# Fitting a minibinder to an AbiEii/AbiGii family nucleotidyl transferase

This site posed a mixed chemical problem: an exposed strand edge, hydrophobic patches on the neighbouring helices, and clusters of arginines and acids all lay close together. A binder had to pair with backbone and cover nonpolar surface while finding room for its own charges. The target was a bacterial protein of the nucleotidyl transferase AbiEii/AbiGii toxin family, and the binder had 75 residues. All structures and binding changes described here were computed, and none was measured.

Target sequence: MDISLNEPICAATEMMLDASHQLRVATIEDIVAEKLRALLQQPIRNRDRRQDLLDLAIVLSSDTELDRERVARFLIRKAAARRVPVSRAAFHDPDVLIRAERDYSALRTTTRHRFAPFVDADALLHAFVATLPIPEH

Starting binder: GLRLYIGIAKNPSNPSIDYDALISDIRDVLEKAPKSESDKEIAEKIQKVFAKHGLSGSYQFDDDDNEIILLGYDN

The two are predicted to dock like this:
């Protein structure tokens, strides 16, 4: 399938509003990479990041255009900064998947948009990861 | 300080979003927020700004990096 021309995503802008707050508006590729890194880091930080999987499923099932090379570069940089290994195989680690699945169905009651069942979100994630230019292992 | 990290997943077939107005409304929320207001309350107010602009949204706290990651969606 052709990747159609995308509309400009909000440009990255950083504003310092006061000493307490800093607003950063980022490209959607940056946000996607951040959530992918969070999923990989779940076993390392002993966290469950189920909301990130749902968010990814919504983005990946939409018509939003993603530059896969940019996502991969951002993911590698973000993960290296936190010493998180990045590979296609890493997304198949059972501990990554089990943590994203914990209490995932409860998101149905708190979501402000469409809910994707875990099995669908997992399939969307892995189909997308298969297309990223990242190491196999 | 708290860092707010915002992304918009835009469907190219839908009408353009007035990003200047969106950012101005978000800034207004942050500038008017009482110092005692929690991060969750601020995130919820920003979700209402998204709704005003026709976006659905979600947010997630990243305590390790002291930031809120906010994602807006259109359809």
């Amino acid at each position: 399938m052709d990747i159609s021309l995308n509309e400009p995503i909000c440009a990255a802008t950083e504003m310092m509003l006061d000493a307490s707050h800093q607003l950063r508006v980022a490209t959607i590729e940056d946000i996607v990479a951040e959530k992918l890194r969070a999923l990989l880091q779940q076993p390392i930080r002993n966290r469950d990041r189920r909301q990130d999987l749902l968010d990814l499923a919504i983005v990946l099932s939409s018509d939003t255009e993603l530059d896969r090379e940019r996502v991969a570069r951002f993911l590698i940089r973000k993960a290296a900064a936190r010493r998180v290994p990045v590979s296609r195989a890493a997304f198949h680690d059972p501990d990554v998947l089990i943590r994203a699945e914990r209490d995932y169905s409860a998101l149905r009651t708190t979501t402000r948009h469409r809910f994707a069942p875990f099995v669908d979100a997992d399939a969307l994630l892995h189909a997308f990861v298969a297309t990223l230019p990242i190491p196999e292992h | 300080g708290l860092r707010l990290y915002i992304g918009i997943a835009k469907n190219p077939s839908n009408p353009s979003i007035d990003y200047d107005a969106l950012i101005s409304d978000i800034r207004d929320v942050l500038e008017k927020a009482p110092k005692s207001e929690s991060d969750k309350e601020i995130a919820e107010k920003i979700q209402k700004v998204f709704a005003k602009h026709g976006l659905s949204g979600s947010y997630q706290f990243d305590d390790d990096d002291n930031e809120i990651i906010l994602l807006g969606y259109d359809n």

The binder's first strand ran alongside target residues Ser20 to Ala26, its first helix rested on the target's strands, and the rest of its sheet faced the target's helices. Each mutant was compared with the parent sequence, meaning the best design up to that point.

## The third strand and the acidic loop

For Y73R, the model predicted greatly impaired binding. Tyr73, on the binder's third strand, had rested against the target's Ile58 and His113, whereas the arginine mutant could not be placed reliably. A flexible, charged chain was probably a poor replacement for a broad ring on this partly hydrophobic surface.

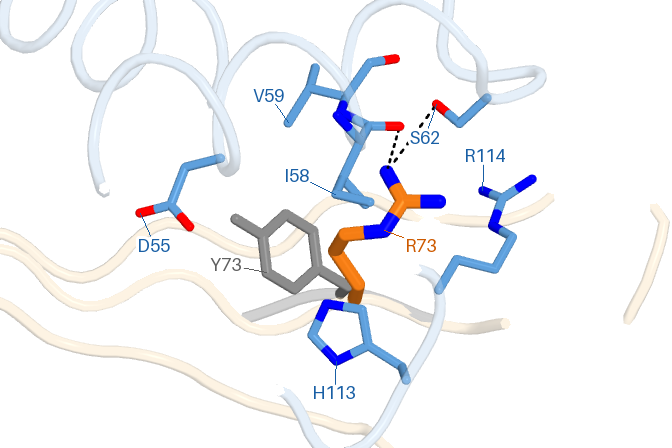
The Y73R site near target Ile58, His113 and Arg114, with the old side chain in gray, the new one in orange and target residues in blue. In every panel, a dashed line is a polar contact in that particular model; the text counts only contacts that most of the models share.

With D65Y, predicted binding deteriorated sharply relative to the parent sequence. The binder's loop residue Asp65 had formed salt bridges with target Arg37 and Arg82, despite lying near the acidic Glu34. The mutant had no dependable bound arrangement, which suggested that these arginines needed a negative partner.

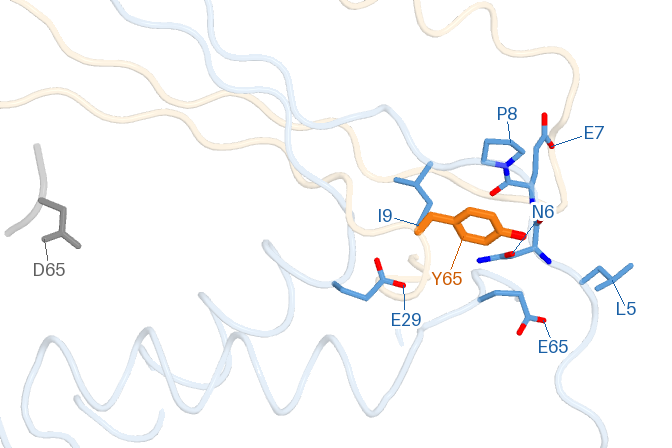
The D65Y mutant laid onto the earlier design's pose, with target Leu5, Glu7, Glu29 and Glu65 among the residues drawn.

## The paired strand and the far end of the sheet

The computed effect of L4I on binding was positive, and this mutant became the parent sequence. Like leucine, Ile4 in the binder's first strand made backbone hydrogen bonds with target Gln22 and Arg24 and packed against Leu23. Elsewhere, binder Asn11 gained a hydrogen bond to the backbone of target Asp63, and binder Tyr73 and Asp74 engaged Arg114. The local contacts did not explain the gain, although isoleucine's preference for strands may have steadied the pairing.

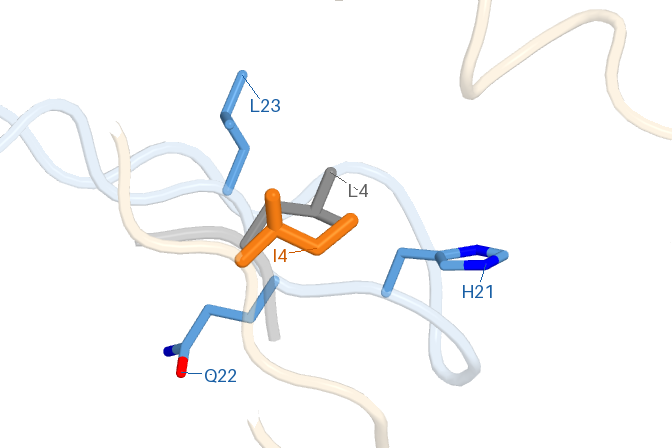
L4I beside target His21, Gln22 and Leu23.

Y73M was expected to bind more weakly than the parent sequence. The binder's tyrosine now lay against target Ile58 and Arg114, while methionine touched Ile58, Val59 and His113. The recently gained hydrogen bonds from binder Asn11 and Asp74 disappeared. Together with the larger penalty for arginine, this suggested that hydrophobicity helped at position 73 but a ring fitted best.

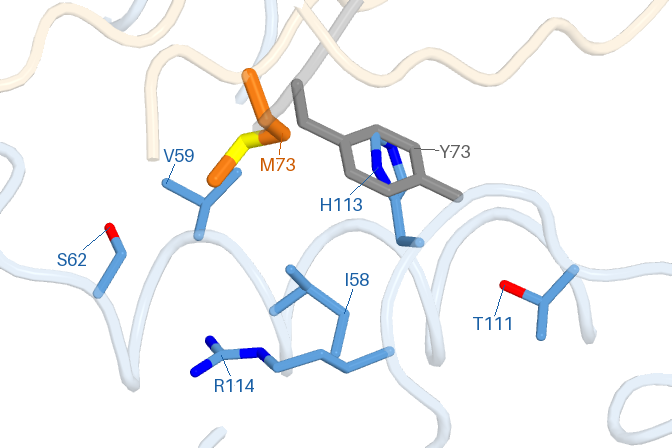
Y73M among target Ile58, Val59, His113 and Arg114.

The model indicated impaired binding for L2Y. Leu2, at the start of the binder's first strand, had packed on target His21 and made backbone hydrogen bonds with Ser20 and Gln22. Tyrosine only grazed Gln22 and Leu23, and the binder shifted position. The ring may have been too bulky to keep this end of the strand aligned.

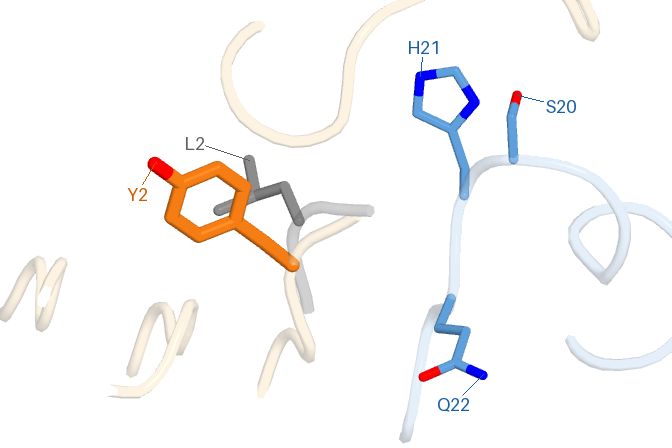
L2Y next to target Ser20, His21 and Gln22.

Under I6R, predicted binding fell far below that of the parent sequence. Binder Ile6 had contacted target Leu23 while its backbone paired with Arg24 and Ala26, and no convincing complex emerged for the mutant. Arginine presumably forced a charge into a hydrophobic spot beside those backbone bonds.

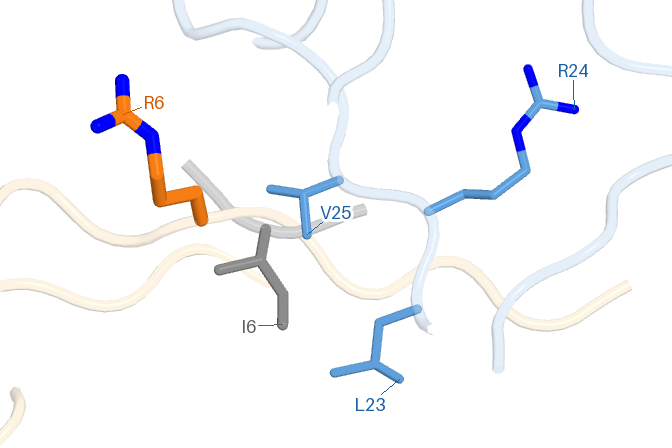
I6R alongside target Leu23, Arg24 and Val25.

The modelled effect of L2E was strongly negative. In place of binder Leu2's packing on target His21 and its strand pairing, the model offered no trustworthy arrangement. Since both a larger aromatic and an acid fared worse, this position appeared to favor a moderately sized aliphatic side chain.

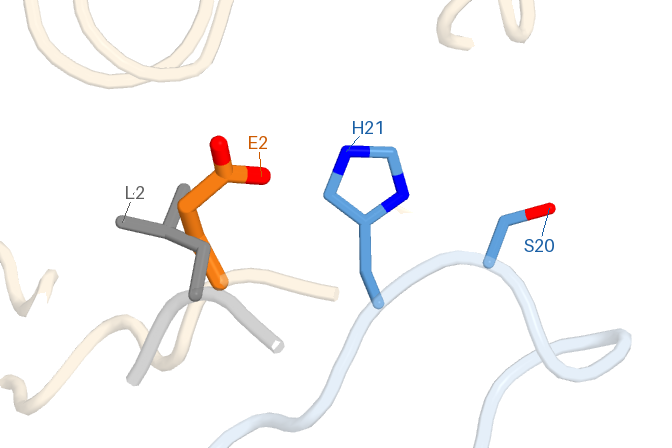
L2E near target Ser20 and His21.

## Beside the target's Asp55 and Cys10

S58D was predicted to bind much more weakly than the parent sequence. Ser58, on the binder's second strand, had formed a hydrogen bond with target Asp55, and the mutant's position on the target was uncertain. A hydroxyl can donate a hydrogen bond to a carboxylate, whereas another carboxylate would be expected to repel it.

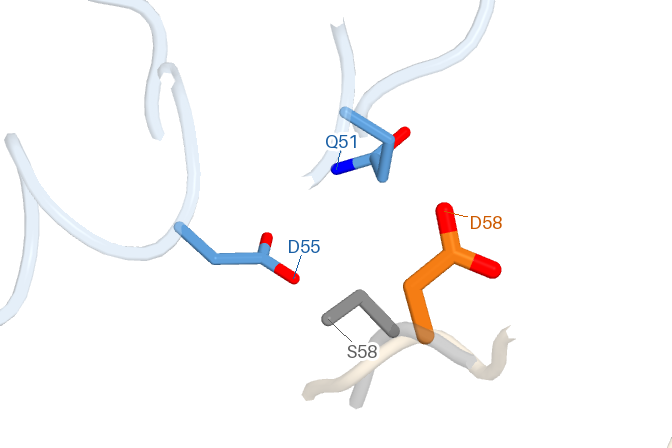
S58D facing target Gln51 and Asp55.

For I8D, the model gave severely impaired binding. Ile8, in the binder's first strand, had leaned on target Cys10, but the mutant could not be positioned with confidence. Aspartate is costly to bury and is a poor strand former, and either property could have contributed.

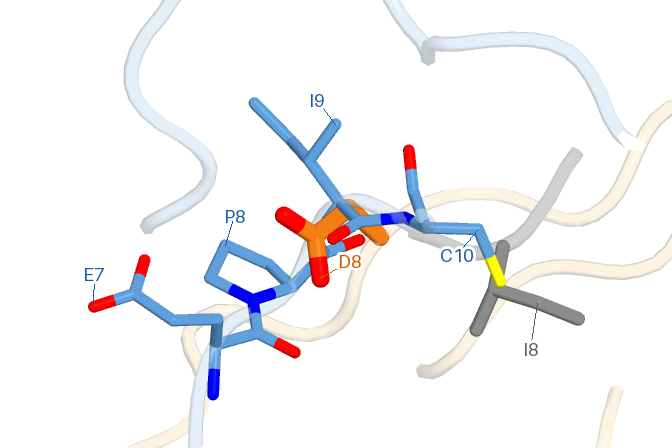
The I8D mutant laid onto the earlier design's pose, near target Glu7, Pro8, Ile9 and Cys10.

## The arginine cluster and the helical face

With D65E, predicted binding improved, and the substitution joined L4I in the parent sequence. Binder Asp65 had by then paired with target Arg45 and Arg82, and glutamate kept these salt bridges. Elsewhere, binder Tyr5 gained packing on target Glu34, as did binder Ala9 on Ile28. Unlike tyrosine, glutamate preserved the charge, and its extra length may have let the binder settle more comfortably.

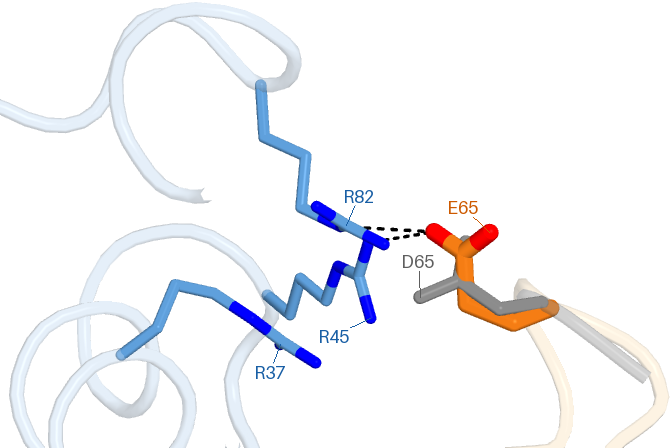
D65E with target Arg37, Arg45 and Arg82.

The computed effect of I69T on binding was markedly negative. Ile69, on the binder's third strand, had only brushed target Ile31, Glu34, Lys35 and Arg49, and threonine likewise made faint contact with Ile31 and Lys35. Yet the binder moved, and its Leu2 and Ile4 lost their backbone bonds to target Gln22. Such light contacts hardly explained the penalty, so isoleucine may have served to support the sheet's shape or placement.

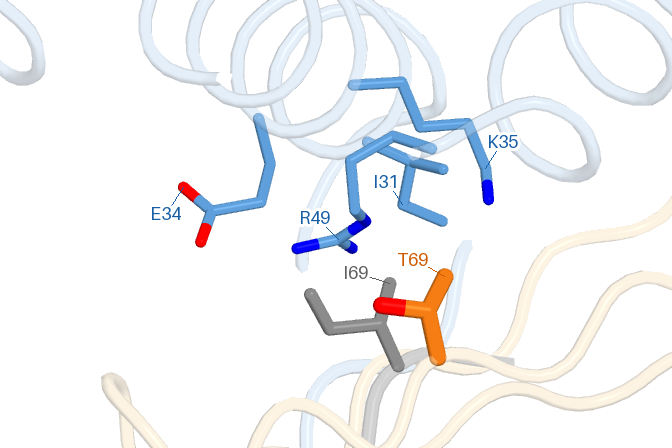
I69T opposite target Ile31, Glu34, Lys35 and Arg49.

L71M was expected to show weaker binding than the parent sequence. Leu71, on the same binder strand, had sat against target Asp55 and Val59, while methionine reached toward Ile31 and Lys35 instead. Binder Tyr73 also exchanged its contact with Arg114 for contacts with His113 and Asp55. Branched leucine probably filled this space better than the longer, more flexible chain.

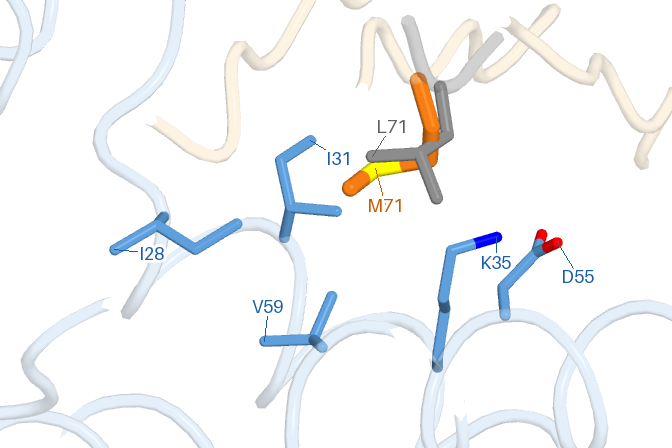
L71M between target Ile31, Lys35, Asp55 and Val59.

## The strand edge and the flanking helix and loop

The model predicted greatly improved binding for R3L, which was carried into the parent sequence. Arg3, in the binder's first strand, had packed on target Gln22 but held a positive charge near Arg24. Leucine kept the packing without that like-charge pairing, a likely reason for the gain. Binder Gln60 also acquired a hydrogen bond to target Asp52, although binder Asp62 and Asp64 lost their salt bridges to Arg45.

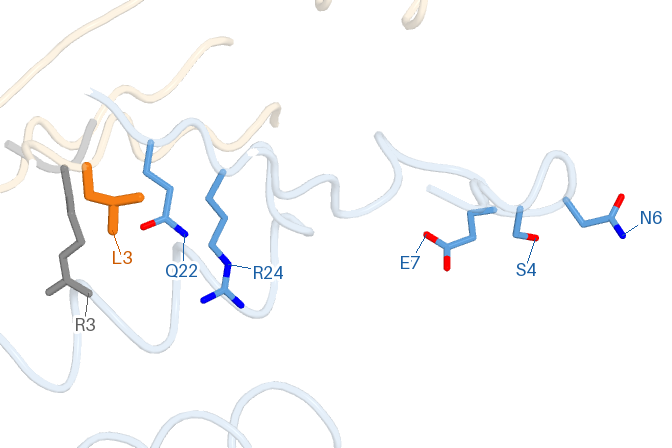
R3L beside target Gln22 and Arg24.

With R27E, predicted binding deteriorated greatly. Arg27, on the binder's first helix, had lain against target Leu17, while glutamate made only glancing contact with Met1 and Leu23. The bond between binder Gln60 and target Asp52 was lost too. Arginine's long aliphatic stem probably supplied useful packing, although the effects of length and charge could not be separated.

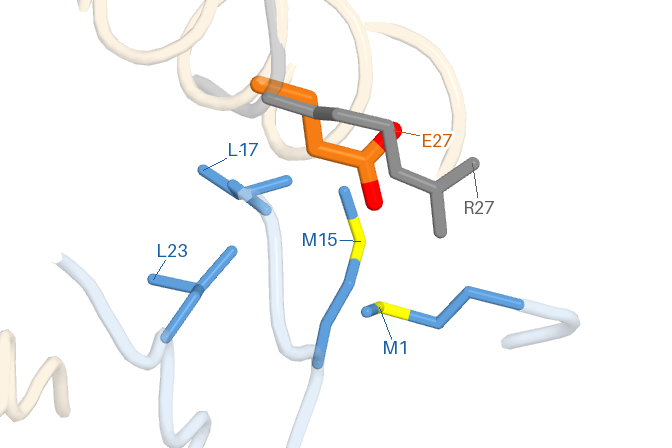
R27E near target Met1, Met15, Leu17 and Leu23.

The modelled effect of D64T was negative. The binder's loop residue Asp64 had packed on target Arg45 and formed a salt bridge with Arg47, but threonine scarcely reached either, and the bond from binder Gln60 to target Asp52 was again absent. A neutral hydroxyl apparently could not replace a carboxylate among these arginines.

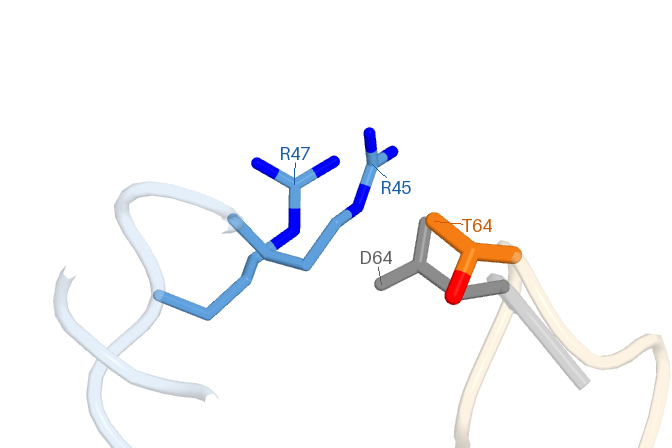
D64T next to target Arg45 and Arg47.

I6D was predicted to bind far more weakly than the parent sequence. Binder Ile6 now packed on target Val25, with its backbone still bonded to Arg24 and Ala26, whereas the mutant yielded no reliable complex. Both charges had fared badly here, pointing to a need for a hydrophobic, strand-forming residue.

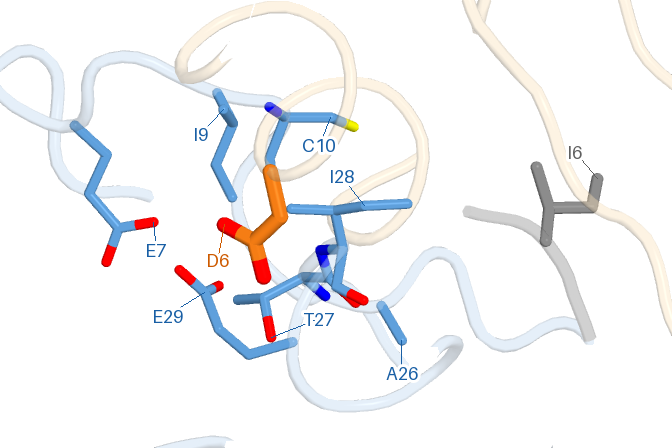
The I6D mutant laid onto the earlier design's pose, with target Ala26, Thr27, Ile28 and Glu29 among the residues drawn.

## What this target favors

The best design was R3L/L4I/D65E. Its interface was modelled with confidence, and its predicted binding was far better than that of the starting binder.

Final binder: GLLIYIGIAKNPSNPSIDYDALISDIRDVLEKAPKSESDKEIAEKIQKVFAKHGLSGSYQFDDDENEIILLGYDN

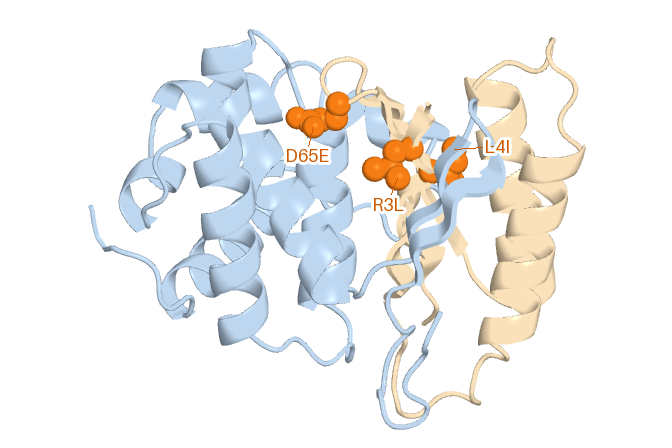
The whole final complex, with the target in pale blue, the binder in pale orange and the side chains that differ from the start as orange spheres.

The predictions favored an aliphatic binder strand paired with target Ser20 to Ala26: leucine at positions 2 and 3, and isoleucine at 4, 6 and 8. On the binder's sheet, they favored Ile69, Leu71 against target Val59, and the ring of Tyr73 against target Ile58 and Arg114. The binder's helix did better with the long Arg27 over target Leu17.

Among polar positions, the model preferred the hydroxyl of binder Ser58 opposite target Asp55, and acids facing the target's arginines: Asp64 toward Arg47, and Glu65 toward Arg45 and Arg82. The predictions argued against charged residues at binder positions 2, 3, 6, 8 and 73, an acid at 27 or 58, a bulky ring at 2, methionine at 71 or 73, threonine at 69, and neutral replacements at 64 or 65.